Engineer: The target is a putative bacterial pre-16S rRNA nuclease: MNILGIDYGKKRIGLAWVDTDLGVVLPFGQFQTSDFRLQIGELVEKEKVDKIVIGLPIGLDGKENENTKSVQVFVEELKEQIDLPIEFVDERFSSRQADAMGGTVSRDEKSAMVILSSYLEQSKQSK

The starting binder is a nanobody: EVQLVESGGGVVQPGGSLRLSCVASRITIRFNTMAWYRQTPGNQRDWLATILIMGTTLYADSVKGRFTVSRDNAKNTVYLQMNSLRPEDTALYYCRDQSGNYWGQGTLVTVSS

Modelled complex:
């Protein structure tokens, strides 16, 4: 199963990738948010993505904020373009040690890798 | 400081071919998402092609089948092979590091009879 991890931001988007049979989370690119909308359709098709996982930024008090709403709007736009399962990862409950991935990986890609790694760990624990 | 230097632009007839080069310094292209854009006067930059870290290539519909992005990691260079050029391909062509958000200065391509 090919899973694309997304760290959405107002200006930049970071991507991570995993083939669940291989289990290695990889950095997959950083995009300007305005450019990503042009590239997502081709990316999903070329890489045969089966599922998308997106970080959902909720405030520490558990309340939705402006960033939460921005992610939700982005997801609704994605659903109009692509017909894939889209799942959220609650960023408050993430615990990650992804910083060992090297110095050339962008911060946004590292964030996407943390999101995807969190999803995989939660999936293992629920089995 | 990161520098991206494009070259290979010039004047070519419709139907002709050009190969653009982008030499990078202070970054390693193997670990970065690299892309080509173009711009005509008065317009925003249009995305054309991207090469991902794992080697996957993406193309805008307007250039799919005619343009090919590639790289040579040993030379730290990204290429854009442009075939079947049309007058509407006349533009300033930019190389971009999408990971670090760095741009080159551009190389001019003119397609005219």
């Amino acid at each position: 199963m090919n899973i694309l991890g997304i760290d959405y931001g107002k200006k930049r988007i970071g991507l991570a990738w995993v083939d669940t049979d291989l289990g290695v989370v990889l950095p997959f690119g950083q995009f300007q948010t305005s450019d990503f909308r042009l590239q997502i359709g081709e990316l999903v098709e070329k890489e045969k993505v089966d599922k998308i996982v997106i970080g959902l930024p909720i405030g520490l008090d558990g309340k939705e904020n402006e960033n939460t709403k921005s992610v939700q709007v982005f997801v609704e736009e994605l659903k109009e373009q692509i017909d894939l399962p889209i799942e959220f990862v609650d960023e408050r409950f993430s615990s990650r040690q992804a910083d060992a991935m090297g110095g050339t990986v962008s911060r946004d890609e590292k964030s996407a890798m943390v999101i995807l790694s969190s999803y995989l760990e939660q999936s293992k624990q629920s089995k | 400081e990161v520098q991206l230097v494009e070259s290979g632009g010039g004047v070519v007839q419709p139907g002709g071919s050009l190969r653009l080069s982008c030499v990078a310094s202070r970054i390693t292209i193997r670990f970065n998402t690299m892309a080509w854009y173009r711009q005509t006067p008065g317009n925003q930059r249009d995305w054309l092609a991207t090469i991902l870290i794992m080697g996957t290539t993406l193309y805008a519909d307007s250039v799919k089948g005619r343009f090919t992005v590639s790289r040579d990691n040993a030379k730290n260079t990204v290429y854009l092979q442009m075939n079947s050029l049309r007058p509407e391909d006349t533009a300033l062509y930019y190389c971009r590091d999408q990971s670090g958000n760095y741009w080159g200065q551009g190389t001019l391509v003119t397609v005219s009879s």

What does the site look like?

Analyst: On the target, a helical stretch from Leu38 to Glu47 lies beside a strand running from Phe28 to Gln32, with Lys11, Arg12, Trp17 and Asp35 nearby. Numbering is sequential along each chain and follows no antibody scheme. All structures and outcomes here are computed, not measured. The starting nanobody has no reliable placement on the target.

Engineer: How does binding shift, if at all, with Arg30Gly/Phe31Asp/Gly55Asp in the binder?

Analyst: It is predicted to shift downward. These substitutions make CDR1 and CDR2 more acidic, but neither version docks convincingly, so there are no contacts to explain the drop. The start remains the parent sequence, the best so far.

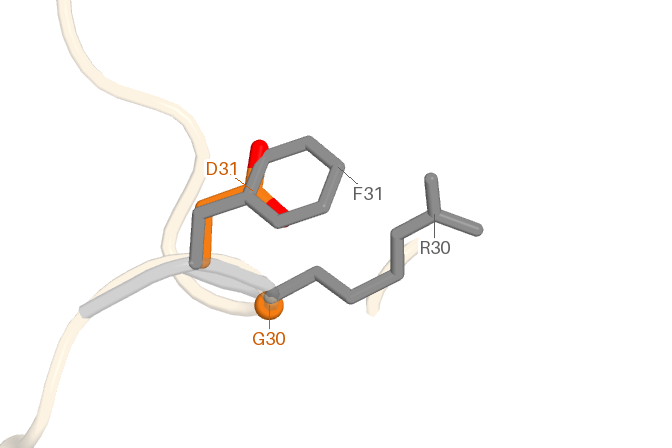
Phe31Asp and Arg30Gly, with the old binder laid onto the new pose, old side chains gray and new ones orange; target residues, blue in the close-ups, are too distant to draw here. Throughout, dashed lines are the polar contacts of just the one model drawn; only those that persist from model to model count as bonds in the text.

Engineer: Would Phe31Asn/Ser99Lys make the binder better?

Analyst: Probably not; it looks worse. CDR1 trades an aromatic ring for an amide and CDR3 gains a positive charge, but the placement stays too uncertain to say why that hurts.

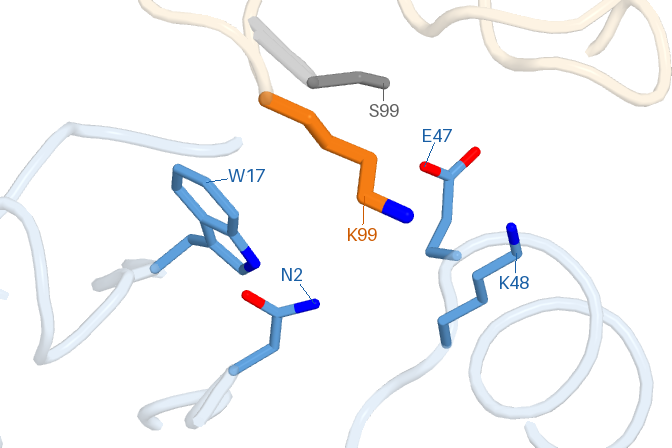
Ser99Lys with target Asn2, Trp17, Glu47 and Lys48, the old binder laid onto the new pose.

Engineer: Does Phe31Leu/Arg96Lys/Ser99Leu compromise binding relative to the parent sequence?

Analyst: Yes, the prediction is that it does. Binder position 31 stays hydrophobic, 96 stays positive and 99 gains a greasy side chain. Again no dependable interface emerges to interpret.

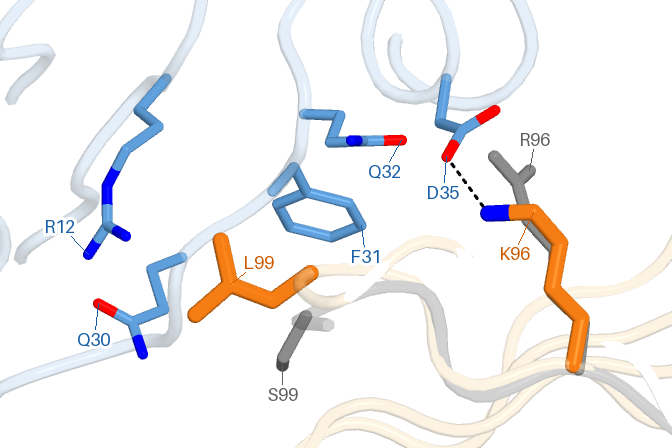
Ser99Leu and Arg96Lys with target Arg12, Gln30, Phe31, Gln32 and Asp35, the old binder laid onto the new pose.

Engineer: Which way does Thr50Tyr/Arg96Gln move binding?

Analyst: Downward, in the model. It adds a large ring in CDR2 and removes a charge at the base of CDR3. The docking is still unresolved, so neither can be singled out, and the start stays the parent sequence.

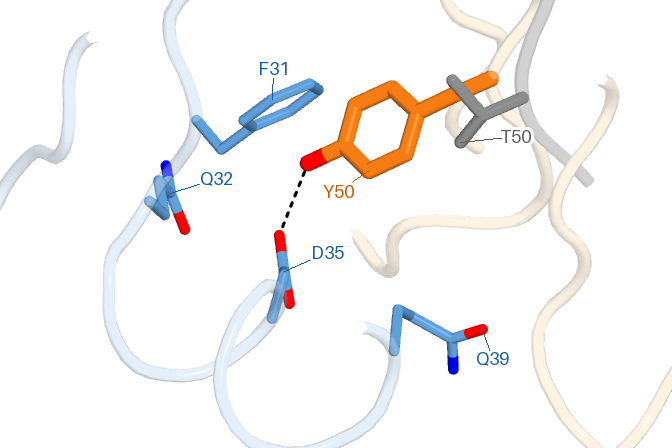
Thr50Tyr with target Phe31, Gln32, Asp35 and Gln39.

Engineer: Would Arg96Ser/Asn101Gln improve the binder?

Analyst: Probably, yes, and it now settles into a credible pose. In CDR3, Ser96 has no lasting contact and Gln101 only grazes target Arg12 and Gln30, so direct contacts explain little. A small residue at 96 may let the loop sit better. Losing the charge alone seems insufficient, since the Gln96 candidate fares worse, though it also carries Tyr50. Both substitutions enter the parent sequence.

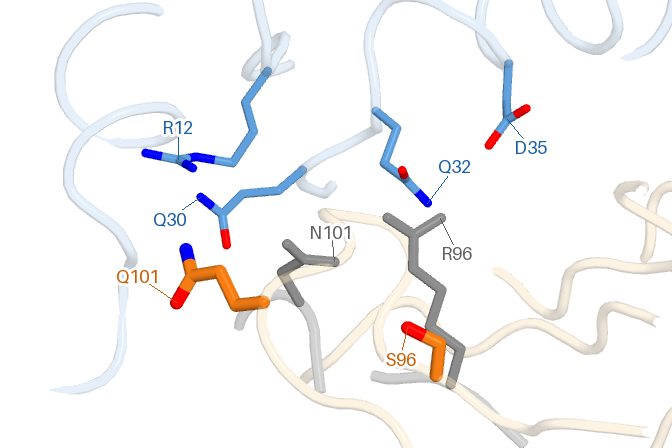
Arg96Ser and Asn101Gln with target Arg12, Gln30, Gln32 and Asp35.

Engineer: Does Thr56Tyr/Gln98His cost any binding?

Analyst: Yes, it is predicted to cost a great deal. In the parent sequence, CDR2's Thr56 rests against target Lys46 and Glu47 and hydrogen-bonds to the latter. CDR3's Gln98 lies against target Gln30 and Phe31, pairing backbone to backbone with Gln32. With rings at both positions the pose becomes unreliable, perhaps because they crowd close-fitting spots.

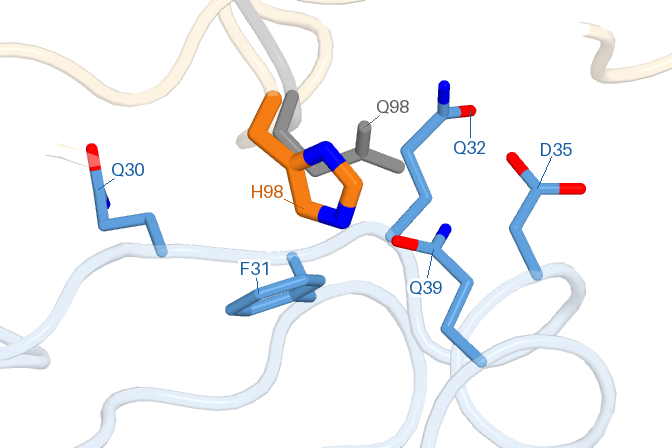
Gln98His with target Gln30, Phe31, Gln32, Asp35 and Gln39, the variant laid onto the earlier design's pose.

Engineer: How does binding respond to Phe31Asp/Leu52Ile/Gln101Asp?

Analyst: It shifts sharply upward in the prediction. Where Gln101 only brushed the target, Asp101 forms salt bridges with its Lys11 and Arg12. Binder Ser99 stops leaning on target Arg12 and Gln30 and gains a backbone hydrogen bond to Arg12. In CDR2, Leu52 lay against target Phe31, Leu43 and Glu47, while Ile52 meets Phe28 and Glu47. Binder position 31 goes from no stable contact to skimming target Thr104. Charge pairing is a plausible reason for the gain, though it isn't isolated. All three carry forward.

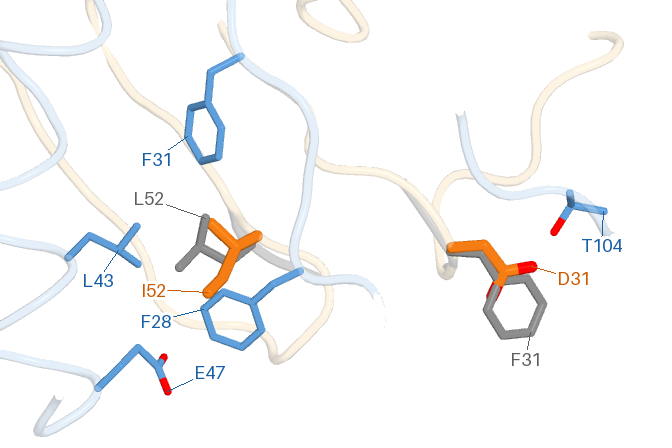
Leu52Ile and Phe31Asp with target Phe28, Phe31, Leu43, Glu47 and Thr104.

Engineer: Would Leu58Ser/Ser96Ala/Ser99Ala make a better binder?

Analyst: Probably not; it looks far worse, with no trustworthy pose. CDR2's Leu58 covers target Glu42 and Leu43, which serine is probably too short and polar to do. Ser96 only brushes target Gln32, and Ser99 bonds to Arg12 through backbone that alanine retains. That points toward position 58, although the two hydroxyls could help shape CDR3.

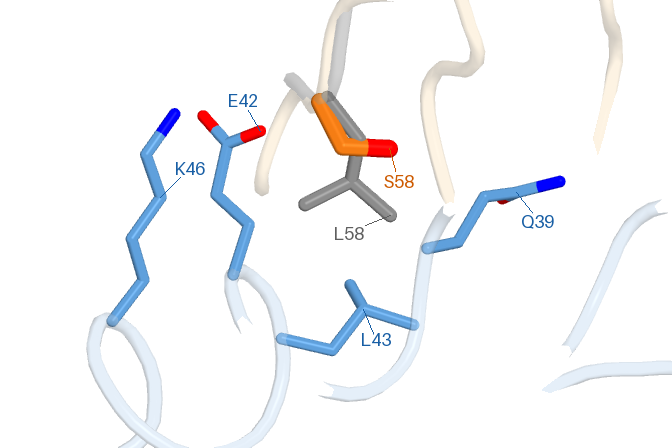
Leu58Ser with target Gln39, Glu42, Leu43 and Lys46.

Engineer: Does Asp31Phe/Thr56Ile/Ser99Arg compromise binding?

Analyst: Yes, severely, by the prediction, and the docking turns uncertain. Binder Asp31 has only its faint touch on target Thr104 to lose. Isoleucine, however, lacks the hydroxyl Thr56 can offer target Glu47, and Arg99 puts a positive charge where the binder meets target Arg12. Either could be responsible.

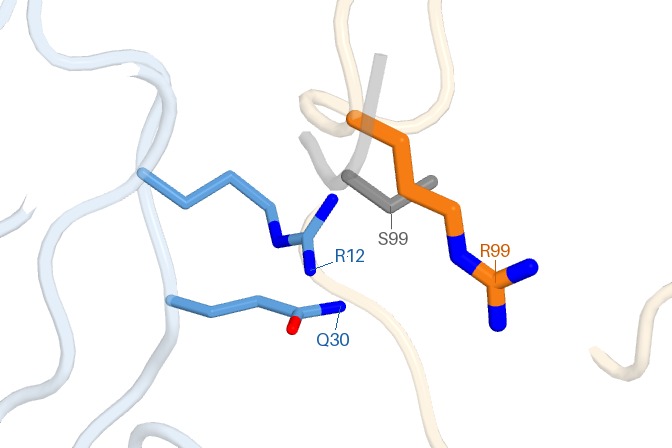
Ser99Arg with target Arg12 and Gln30.

Engineer: What shift, if any, comes with Leu58Asn/Gln98Asn/Ser99Ala?

Analyst: A steep downward one is predicted, leaving no firm placement. Asn58 makes the contact with target Glu42 and Leu43 polar. Asn98 is a carbon shorter than Gln98, which lies on target Phe31, pairs with Gln32's backbone and reaches Gln39 for a hydrogen bond. Ala99 accompanies both this and the Ser58 candidate, so the loss can't be pinned on leucine alone.

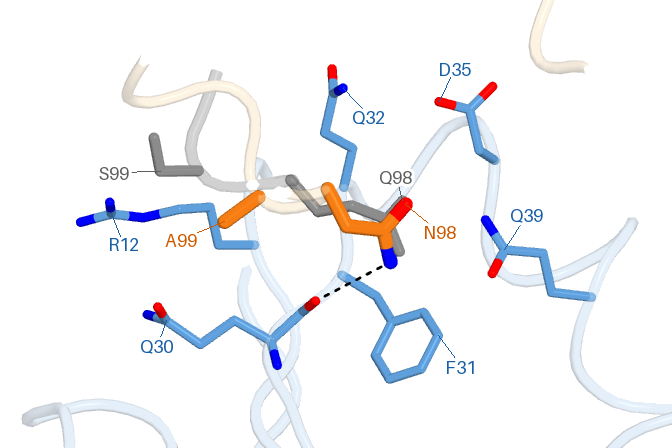
Gln98Asn and Ser99Ala with target Arg12, Gln30, Phe31, Gln32, Asp35 and Gln39.

Engineer: Would Thr28Asp/Ile53Gly/Gln98Glu help?

Analyst: Probably not; it looks worse, though the pose holds. Binder position 28, in CDR1, stays clear of the target either way. In CDR2, Gly53 gives up Ile53's contact with target Phe28. Glu98 still lies on target Phe31 and bonds to Gln32's backbone, but loses the Gln39 bond and sits close to target Asp35. Repulsion between those acids may contribute.

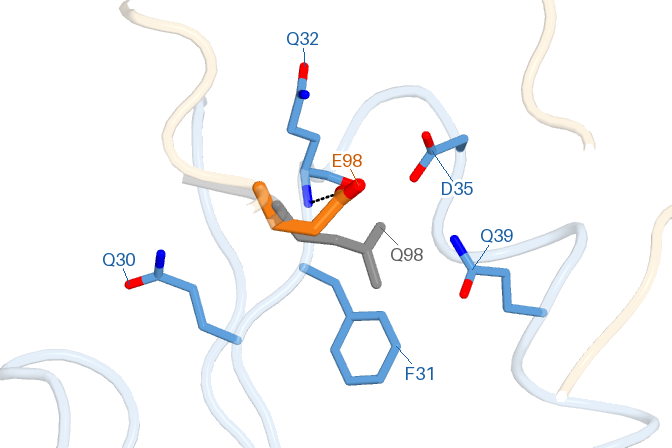
Gln98Glu with target Gln30, Phe31, Gln32, Asp35 and Gln39.

Engineer: Does Tyr59Asn/Asp97Arg weaken binding against the parent sequence?

Analyst: Yes, it is expected to weaken it greatly, and the model can no longer place the binder with confidence. CDR2's Tyr59 bonds to target Glu42 through its backbone, and CDR3's Asp97 just grazes target Gln30. Those contacts don't explain so large a loss. The ring may support the binder's own structure, or the charge reversal may disturb CDR3.

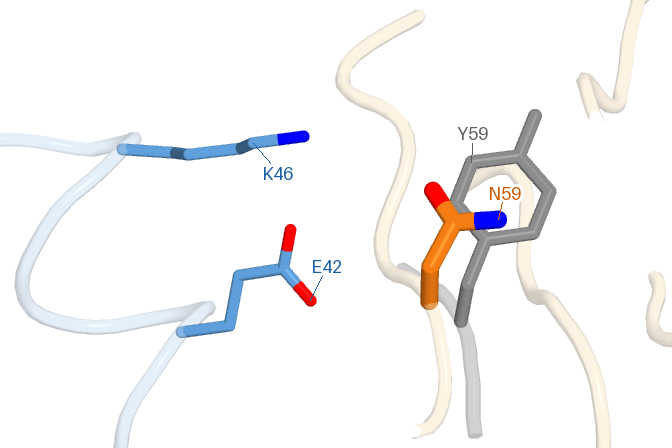
Tyr59Asn with target Glu42 and Lys46.

Engineer: How does binding shift with Thr50Val/Gly100Gln?

Analyst: Far downward, as modelled. Valine resembles threonine in shape but has no hydroxyl, and Thr50's hydrogen bond to target Gln39 dwindles to a slight touch. Gln100 loses glycine's light contact with target Gln32. Nearby contacts rearrange: binder Leu58 meets Gln39, framework Tyr37 loses its bond to Gln32, and binder Gln98 comes off target Phe31. The missing hydroxyl and a less flexible CDR3 are both plausible causes.

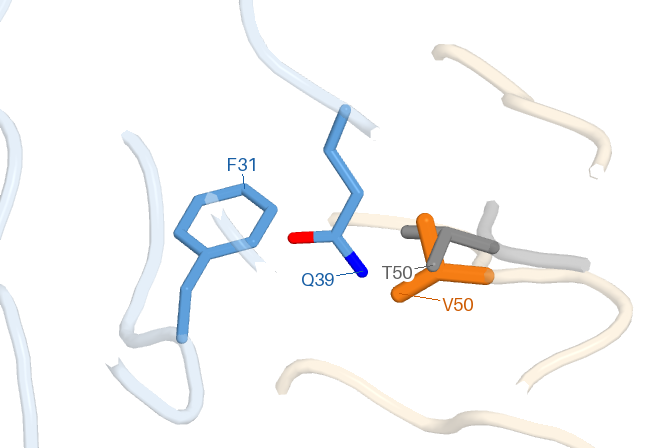
Thr50Val with target Phe31 and Gln39.

Engineer: Would Ile52Phe/Thr57Glu/Gln98Tyr make the binder better?

Analyst: Probably not; it looks much worse and has no settled pose. Rings replace Ile52, against target Phe28 and Glu47, and Gln98, against target Phe31. Aromatic neighbours don't guarantee room for another ring, so crowding is a reasonable suspicion. CDR2's Thr57 bonds to target Lys46 through its backbone, so glutamate's effect there is unclear.

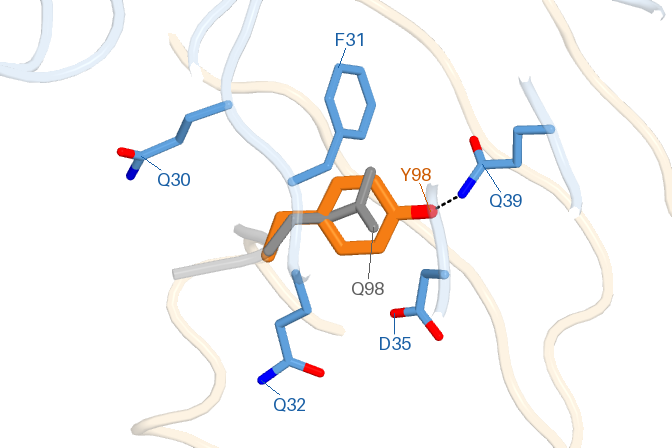
Gln98Tyr with target Gln30, Phe31, Gln32, Asp35 and Gln39.

Engineer: Does Thr33Phe/Ile52Met compromise binding?

Analyst: Yes, heavily, according to the prediction. Yet both residues touch more of the target. In CDR1, Thr33 meets target Phe31, while Phe33 also spreads over Phe28 and Gly29. Met52 adds target Leu43 to Phe28 and Glu47. Meanwhile binder Met54 loses Phe28, suggesting that the larger side chains displace a neighbour without improving the fit.

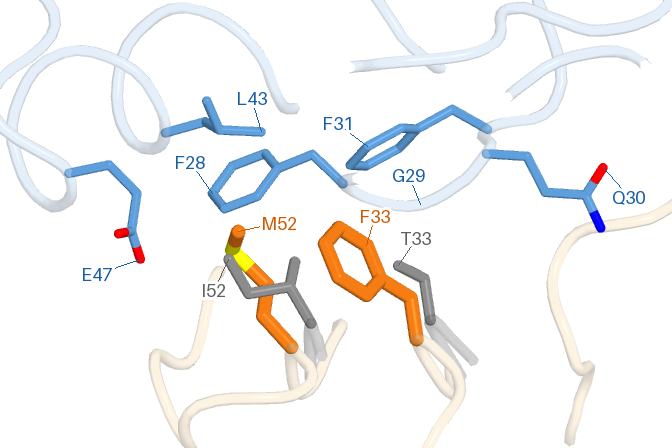
Ile52Met and Thr33Phe with target Phe28, Gly29, Gln30, Phe31, Leu43 and Glu47.

Engineer: Where does Ile53Ala/Met54Arg take binding?

Analyst: Upward, in the prediction. Both original CDR2 residues rest on target Phe28. Ala53 lets go, but Arg54 keeps that contact and adds a salt bridge to target Glu47. Arginine suits such a spot, with a long stem to lie along a ring and a charged tip to meet an acid. That probably outweighs losing Ile53's contact and binder Gln98's bond to target Gln39. The pair joins the parent sequence.

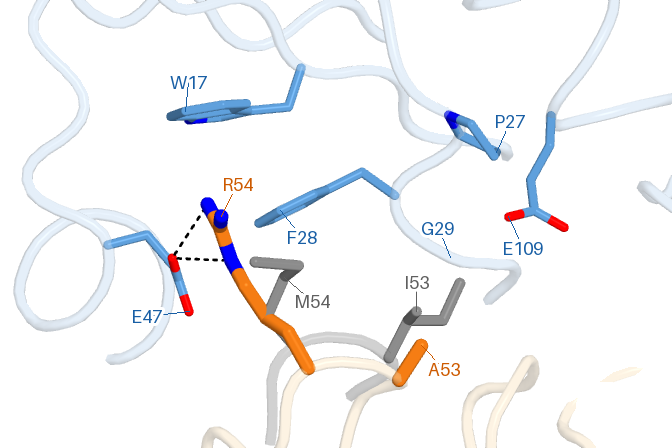
Met54Arg and Ile53Ala with target Trp17, Pro27, Phe28, Gly29, Glu47 and Glu109.

Engineer: Would Asp31Phe/Arg54Met/Asp101Asn be an improvement?

Analyst: Probably not; it looks worse. Met54 keeps target Phe28 but loses the Glu47 salt bridge. Asn101 merely brushes target Arg12, where aspartate paired with it and Lys11. Binder Phe31 settles against target Thr104, which Asp31 doesn't steadily reach in this parent sequence, and contacts shift around binder Thr33, Ile52 and Thr56. The result supports the charged pairs without separating their contributions.

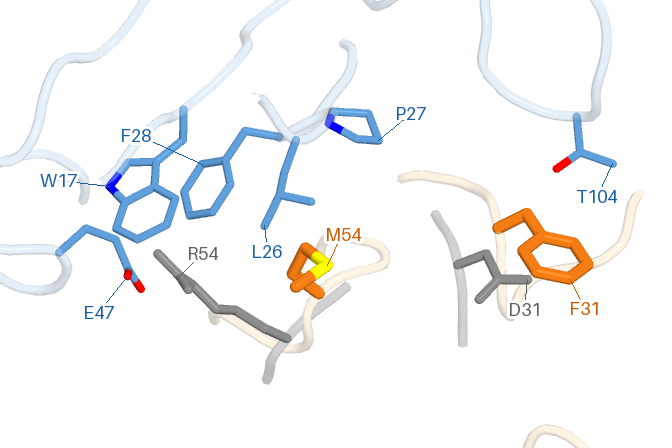
Arg54Met and Asp31Phe with target Trp17, Leu26, Pro27, Phe28, Glu47 and Thr104.

Engineer: Does Thr50Ile/Ser99Trp set binding back?

Analyst: Yes, a long way in the prediction, and the pose loses definition. Ile50, like valine, lacks a hydroxyl for target Gln39. Tryptophan adds great bulk where Ser99's backbone approaches target Arg12, and may obstruct that bond. The parent sequence stands.

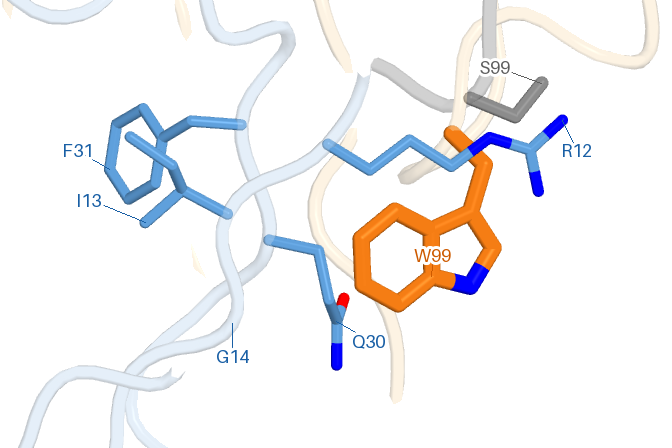
Ser99Trp with target Arg12, Ile13, Gly14, Gln30 and Phe31.

Engineer: Which design comes out best overall?

Analyst: The one carrying Phe31Asp/Leu52Ile/Ile53Ala/Met54Arg/Arg96Ser/Asn101Asp, predicted to bind far better than the start and with a confidently modelled interface: EVQLVESGGGVVQPGGSLRLSCVASRITIRDNTMAWYRQTPGNQRDWLATIIARGTTLYADSVKGRFTVSRDNAKNTVYLQMNSLRPEDTALYYCSDQSGDYWGQGTLVTVSS

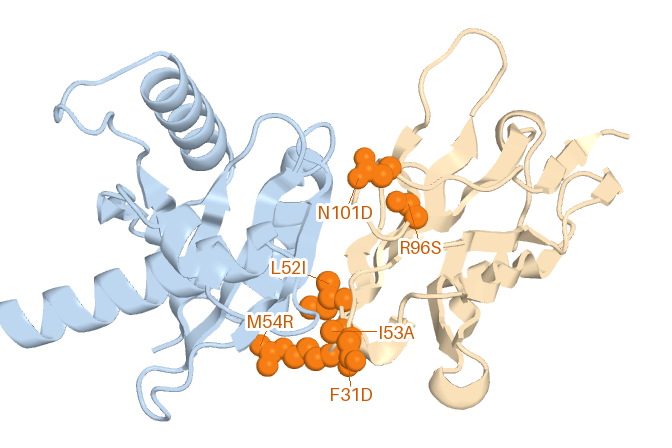
The whole final complex, with the target pale blue, the binder pale orange and side chains that differ from the start as orange spheres.

Engineer: What does this target want from a binder?

Analyst: The predictions favor matched charges: an acid at binder position 101 for target Lys11 and Arg12, and arginine at 54 for target Glu47 and Phe28. They favor small hydroxyl residues at 50 and 56, bonding to target Gln39 and Glu47. For close surface fit, they favor binder Ile52 on target Phe28, Leu58 on target Glu42 and Leu43, and Thr33 and neutral Gln98 on target Phe31. Serine is favored at 96 and 99.

The binder's backbone at 57, 59 and 99 bonds to target Lys46, Glu42 and Arg12, respectively. Its framework takes part too, though no candidate varies it: Tyr37 bonds to target Gln32 and Asp35, Trp47 lies on Asp35, Leu38 and Gln39, and Lys64 pairs with Glu42.

The predictions disfavor extra bulk at binder positions 33, 52, 56, 98 and 99, losing the hydroxyl at 50 or 56, small polar residues at 58, and like charges near target Asp35 or Arg12. Every candidate combines substitutions, so each preference for a single position remains an inference.